# Fitting a minibinder to an acidic face of DnrO

On this face of Brucella DnrO, hydrophobic side chains lie among aspartates and glutamates. A binder has to cover the greasy surface while accommodating charges that are costly to pull away from water.

The target sequence: MSKALFGAFLTLSLSLGASASSFAESAHEHGSSAALQELMLNNGQKWETDDALREGMAAIREALEKNLPLVHHGDMTPAAFAALATGIEQNVDIIIANCKLPEAADEQLHLILTHLLEGGREMEEEGKQTDGVVSAVKALNSYGEYFEHQGWRPLPL

The starting 81-residue minibinder: DRILDLLERIALRARPHMETEGDLRTTDRLIEAIREEKGNEGESLAARLGRARFAALQALRELDPPERDYVRFIIALIDVA

Folding the sequences together gives this model.
Amino acid sequence: MSKALFGAFLTLSLSLGASASSFAESAHEHGSSAALQELMLNNGQKWETDDALREGMAAIREALEKNLPLVHHGDMTPAAFAALATGIEQNVDIIIANCKLPEAADEQLHLILTHLLEGGREMEEEGKQTDGVVSAVKALNSYGEYFEHQGWRPLPL
Amino acid sequence: DRILDLLERIALRARPHMETEGDLRTTDRLIEAIREEKGNEGESLAARLGRARFAALQALRELDPPERDYVRFIIALIDVA
């Protein structure tokens, strides 16, 4: 009888945390990145949108789409990342100032906008700039899955 | 700073929807706290956002539950800044 093996057996109830591996995988998202996992549909349907929201989100999508080839080729400059981040922030500010959604839809939109702004901040952080663009694209693709926006198409990751 | 302007806009947008005088007063105190930090230009942004976050946590505890979302949004934005 190895005393070390019995000590390991006592910690085996801790290693029944095979579900902890599952948890770790689902819980590895940082900060407000977990916000996208909290998204819910409106009883199985997409949330309503208004013109201000659709215009602002379309502007952000266009800015990301135009820059994605450069990001993928590693040709983005720090100034280009900063300009993209600034454009995201400006459009989010316009959305907040002008959109008028029912309270439940507005709460869901806040999850999208938080993740977008986190991505924008990362675009200005050396070593995280590409991750910031990926985060912003994920937020936009989530917007298309949860919000009614006719003609919306997801961006490639 | 643009982040403090955004936080103020969020609180001002929420203000007309407050249904009790207590919630209105709490929201006005948070607006004042954010405005004070906008004026503290001699201090680091981190320190200013930390105090705004503390004021937001106080508002979160005081508000009636249905009125809390805008404060959670403010706190979330501070935490990603």

All structures and binding changes here were computed, not measured. Each step modified the running best, and substitutions always refer to the binder.

## Helix 1 and helix 4

Step 1 made Ala14Arg in helix 1, where alanine had no lasting contact with DnrO. Engagement was predicted to be enhanced, making this the running best. The arginine formed a salt bridge with target Glu103, probably helped by its long reach.

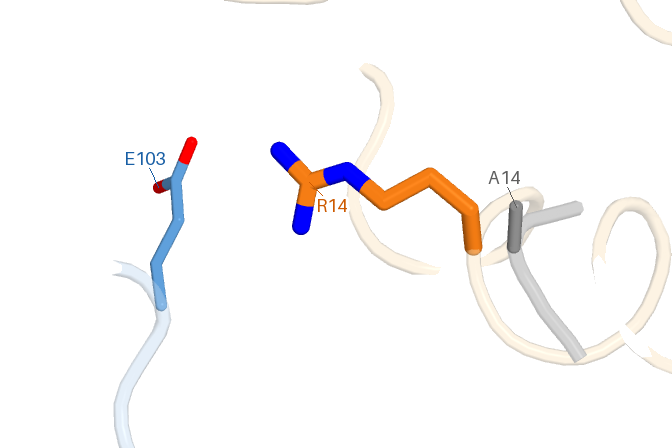
Ala14Arg near target Glu103, with the old side chain gray, the new one orange and target residues blue. Each close-up shows one of several predicted models, with close polar atoms joined by dashes; the discussion ignores those that don't recur across predictions.

Step 2 combined Leu6Gln, Asp69Ser, Phe73Leu and Val80Leu. On the target, the leucine had touched Ile96, the aspartate Glu107 and His110, the phenylalanine Ile96, His110 and Leu113, and the valine Glu118. The predicted outcome was a large loss. No reliable pose emerged, and no single substitution could be blamed.

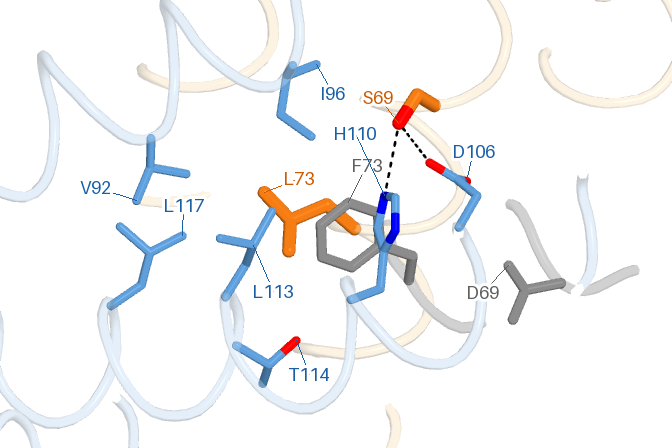
Phe73Leu and Asp69Ser with target Ile96, Asp106, His110 and Leu113.

Step 3 combined Arg13Ala, Pro66Asp, Asp69Ser and Ala76Arg. Binder Arg13 had paired with target Asp106 and hydrogen-bonded to DnrO's backbone, while binder Asp69 sat against target Glu107. The proline and alanine had only grazed DnrO. Modelled complex formation showed a large gain, and all four were carried forward.

In a shifted pose, binder Ser69 hydrogen-bonded to target Glu103 and Asp106. Binder Arg76 formed a salt bridge with target Glu38 and lay against Leu111 and Thr114, while binder Ala13 still touched target Ile96. Relieving repulsion and adding a complementary charge plausibly helped, though neither effect was isolated.

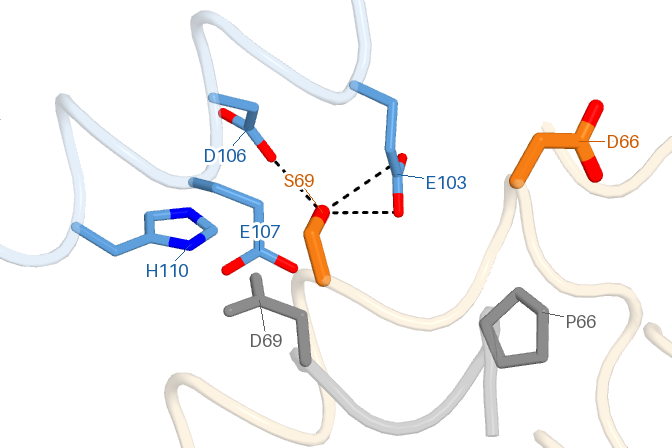
Asp69Ser and Pro66Asp with target Glu103, Asp106, Glu107 and His110.

Step 4 made Phe73Arg, replacing the ring that rested on target Ile96, His110 and Leu113. Predicted affinity fell far below the running best. The model found no convincing pose, perhaps because this largely nonpolar patch could not compensate a buried charge.

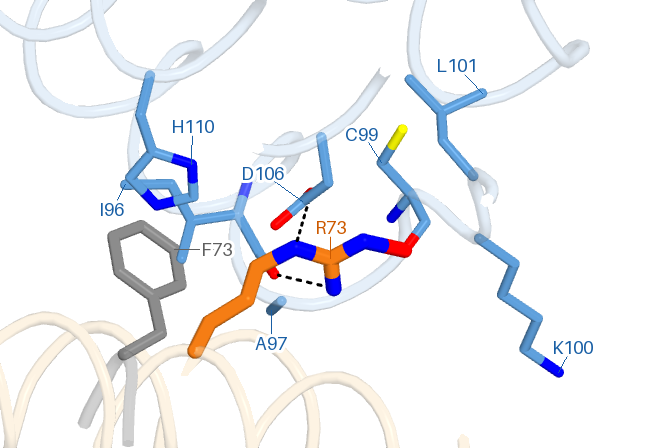
Phe73Arg with target Ile96, Asp106 and His110.

## Along helix 4 and its preceding loop

Step 5 combined Ile10Lys, Tyr70Gln, Arg72Glu and Arg76Tyr. On DnrO, the isoleucine had touched Ile96, the tyrosine had brushed His110, and the arginines had paired with Glu103, Glu107 and Glu38. Engagement was predicted to be severely impaired. Binder Lys10 gained a salt bridge to target Asp106, but the pose shifted and bridges from binder positions 2, 9, 72 and 76 were lost, suggesting a poorer charge match overall.

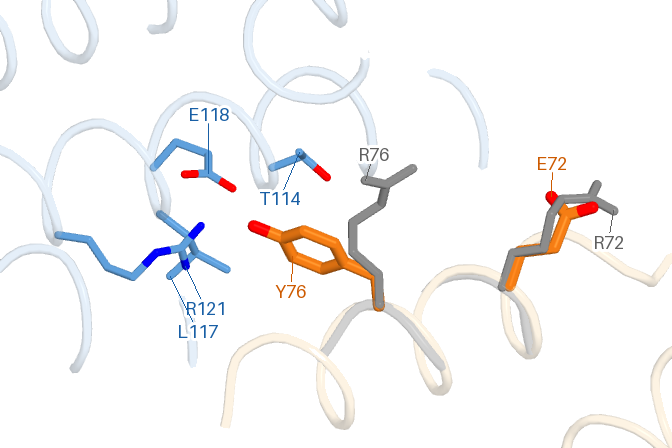
Arg76Tyr and Arg72Glu with target Thr114, Leu117 and Glu118, the old binder overlaid on the new pose.

Step 6 combined Leu6Val, Glu67Lys, Ser69Thr and Val80His. The leucine and glutamate had been peripheral, the serine had bonded to target Glu103 and Asp106, and the valine had met target Thr114, Glu118 and Arg121. The computed outcome was a wash, so the running best stood. Threonine kept the bond to target Asp106, consistent with its serine-like hydroxyl, and histidine still touched target Thr114.

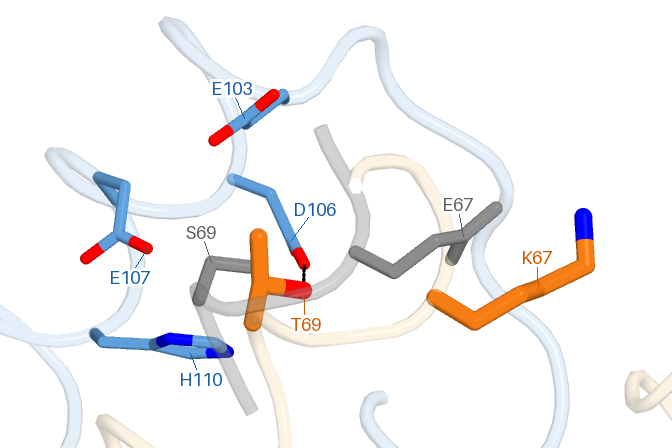
Ser69Thr and Glu67Lys with target Glu103, Asp106 and Glu107.

Step 7 made Arg76Ile, replacing the side chain that reached target Glu38, Leu111 and Thr114. Modelled complex formation hardly differed, and arginine stayed. Isoleucine leaned on target His110 in a different pose, so the salt bridge appeared dispensable if the binder could settle another way.

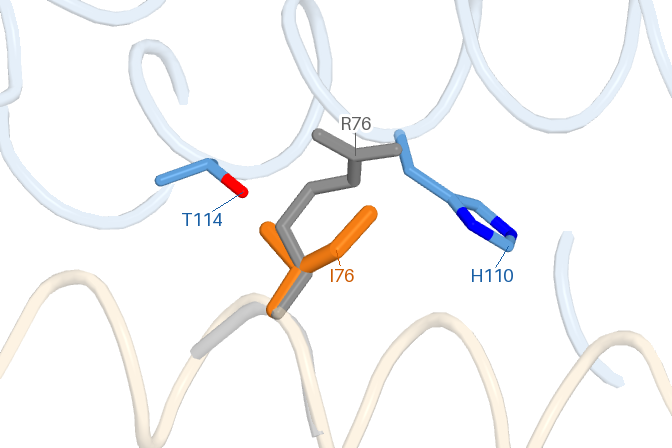
Arg76Ile with target His110 and Thr114, the old binder overlaid on the new pose.

Step 8 made Ser69Lys, where serine had nestled among target Glu103, Asp106 and Glu107. Predicted affinity was sharply diminished, with no dependable pose. Lysine's charge should have suited these acids, so lack of room was the likelier problem.

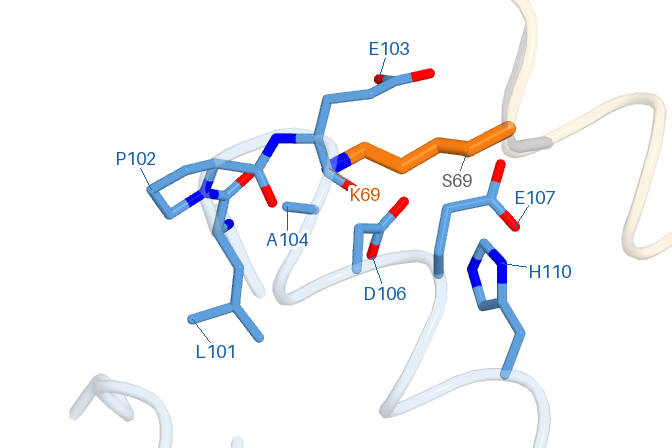
Ser69Lys overlaid on the earlier pose, with target Glu103, Asp106 and Glu107.

Step 9 combined Ser69Arg, Phe73Leu, Arg76Met and Val80Asn, whose predecessors had contacted target Asp106, Ile96, Glu38 and Glu118, respectively, among others. Engagement was expected to be greatly weakened, and the binder could not be placed reliably. Crowding at position 69 and loss of the ring were both plausible causes.

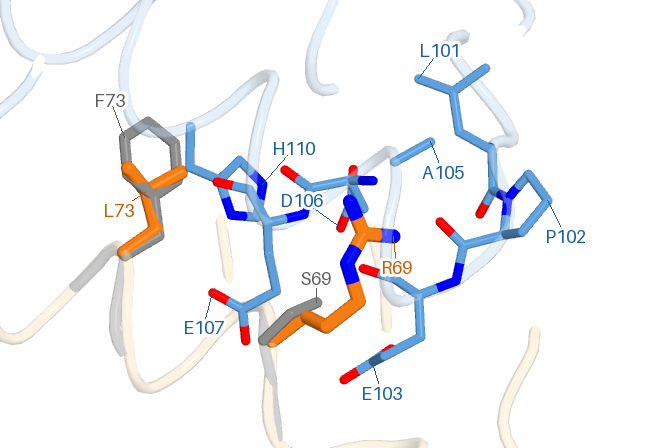
Ser69Arg and Phe73Leu overlaid on the earlier pose, with target Glu103, Asp106 and His110.

## The middle and end of helix 4

Step 10 made Val80Tyr, where valine had packed against target Thr114 and Glu118 and made a backbone hydrogen bond with Arg121. The predicted outcome was a loss. Tyrosine touched target Ser32 and Thr114 but gave up the other contacts, suggesting that its long ring fitted this edge poorly.

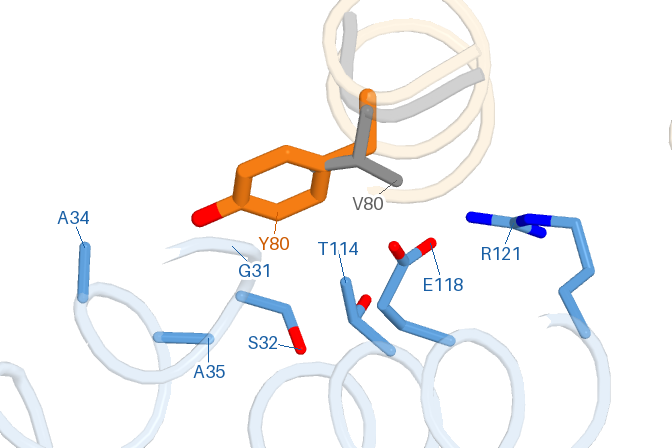
Val80Tyr with target Ser32, Thr114, Glu118 and Arg121.

Step 11 made Arg72His, where arginine had formed salt bridges with target Glu103 and Glu107. Modelled complex formation was about the same, leaving the running best in place. Histidine merely skimmed target His110, so those bridges probably contributed little, as is common for ion pairs exposed to water.

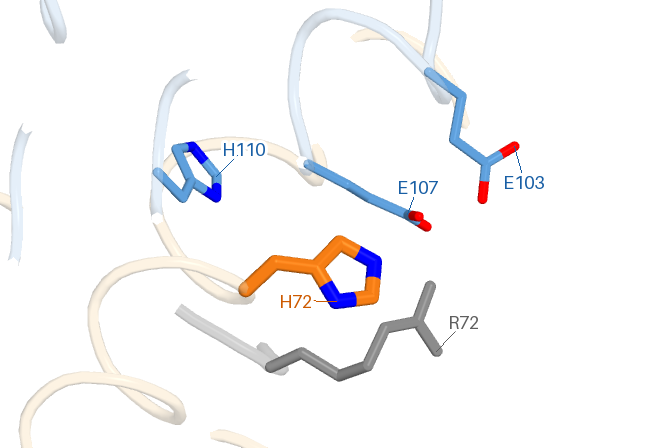
Arg72His with target Glu103, Glu107 and His110.

Step 12 made Arg76Phe, again replacing the partner of target Glu38, Leu111 and Thr114. Predicted affinity was diminished. The ring kept the packing without the salt bridge, and the shifted pose put binder Arg2 near the like-charged target Arg121. Since isoleucine had been tolerated, this rearrangement seemed a better explanation than lost charge alone.

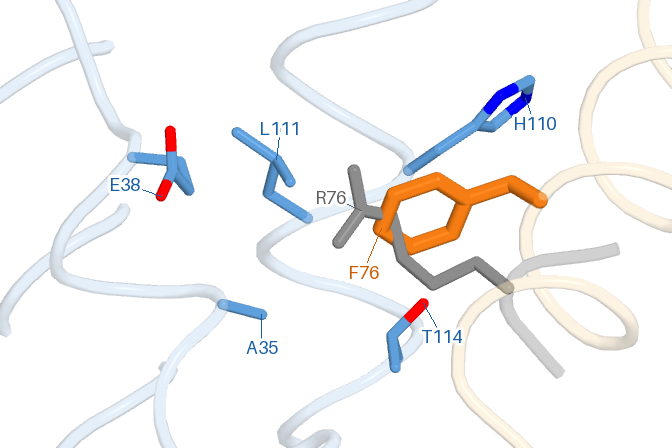
Arg76Phe with target Glu38, Leu111 and Thr114.

Step 13 made Phe73Asn at the contact with target Ile96, His110 and Leu113. Engagement was predicted to suffer badly, and no trustworthy pose remained. A small polar amide presumably could not replace the ring's broad hydrophobic surface.

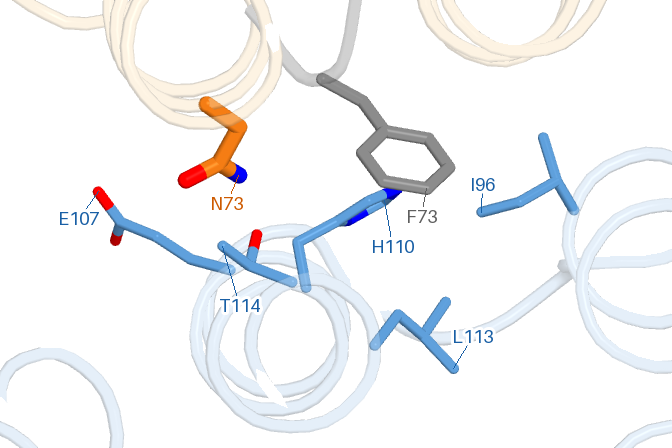
Phe73Asn with target Ile96, His110 and Leu113.

## The rim and the centre

Step 14 combined Leu6Gly, Arg9Trp, Glu67Tyr and Val80Leu. The arginine had paired with target Glu89 and Asp93, the valine had met target Thr114, Glu118 and Arg121, and the others had made glancing contacts. The computed outcome was a loss. The pose shifted, with tryptophan against target Phe6 and Ala97. New hydrophobic contacts near DnrO's N-terminus apparently did not repay the lost salt bridges.

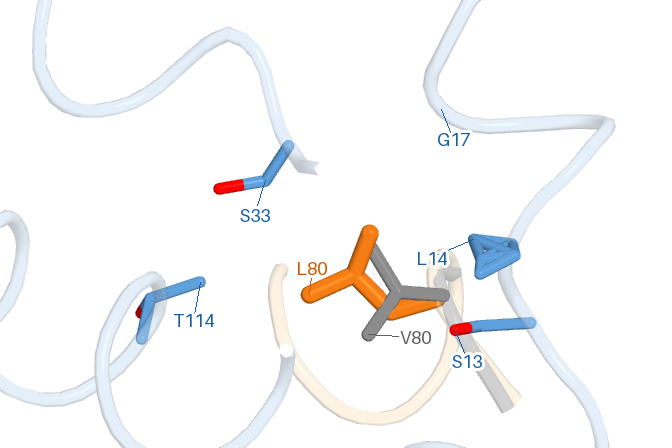
Val80Leu with target Ser13, Leu14, Gly17 and Thr114, the old binder overlaid on the new pose.

Step 15 made Phe73Ser, again opposite target Ile96, His110 and Leu113. Modelled complex formation showed a large loss, with no credible pose. Serine was probably too small and polar to cover the patch.

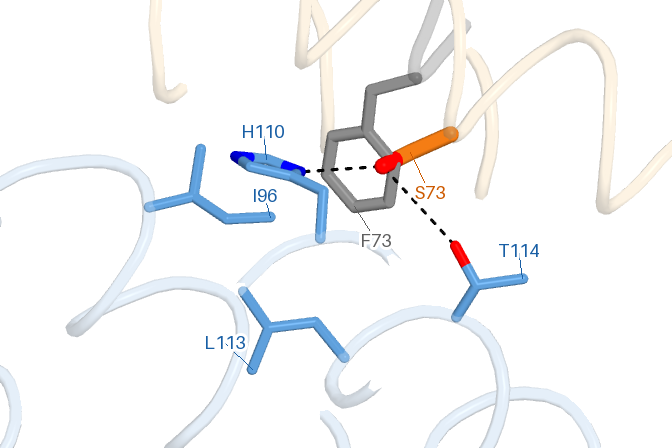
Phe73Ser with target Ile96, His110, Leu113 and Thr114.

Step 16 made Glu67Lys alone, in the loop where glutamate had brushed target Glu103. Predicted affinity improved, and this became the running best. The lysine made a backbone hydrogen bond with target Glu103, while binder Arg14 bonded to the backbone of target Ile96 and Cys99. Reversing the charge near an acidic patch likely helped, a benefit that the accompanying substitutions may have masked in step 6.

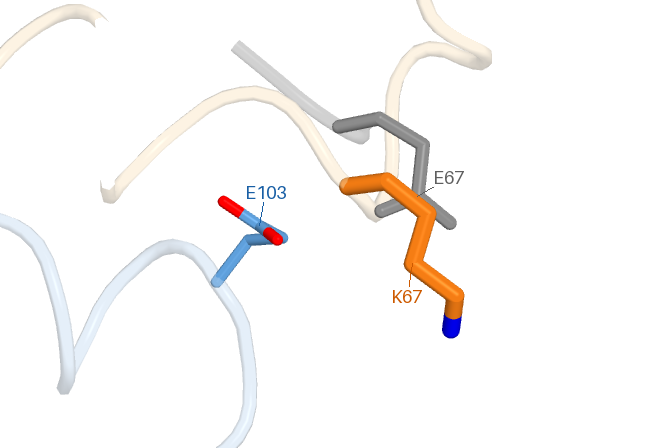
Glu67Lys with target Glu103.

Step 17 combined Arg2Val, Asp66Met, Lys67Asp and Leu77Ile. On DnrO, the arginine had paired with Glu124, the aspartate and lysine had adjoined Glu103, and the leucine had touched Thr114. Engagement was predicted to be heavily impaired. The pose shifted and none of the new residues held a steady contact, so lost charge matching and lost packing may both have mattered.

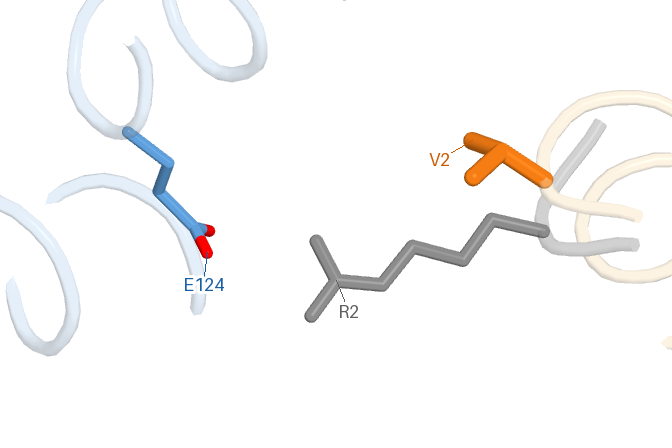
Arg2Val with target Glu124.

## The interface as a whole

The best design came from step 16 and was predicted to bind far better than the start. It carried Arg13Ala, Ala14Arg, Pro66Asp, Glu67Lys, Asp69Ser and Ala76Arg.

Its sequence: DRILDLLERIALARRPHMETEGDLRTTDRLIEAIREEKGNEGESLAARLGRARFAALQALRELDPDKRSYVRFIIRLIDVA

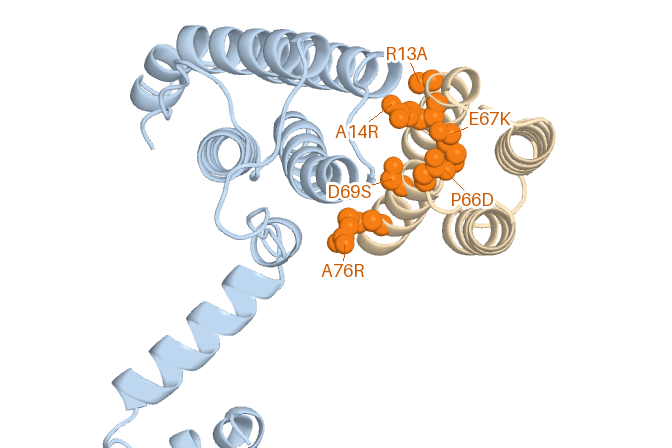
The final complex, with DnrO pale blue, the binder pale orange and side chains that differ from the start as orange spheres.

The predictions favored phenylalanine at binder position 73, against target Ile96, His110 and Leu113, and a small hydroxyl-bearing residue at position 69, beside target Asp106. Nonpolar binder residues Ile10, Ala13, Leu77 and Val80 extended the packing, while binder Arg14 held DnrO's backbone.

Around that centre, they favored positive residues facing DnrO's acids: lysine at binder position 67 and arginines at 2, 9 and 76, although the first two arginines were never changed alone. Not every salt bridge was needed, since position 72 accepted histidine and position 76 accepted isoleucine. The choices to avoid, according to the model, were polar or charged residues at 73, long side chains at 69 even with a complementary charge, phenylalanine at 76 and tyrosine at 80.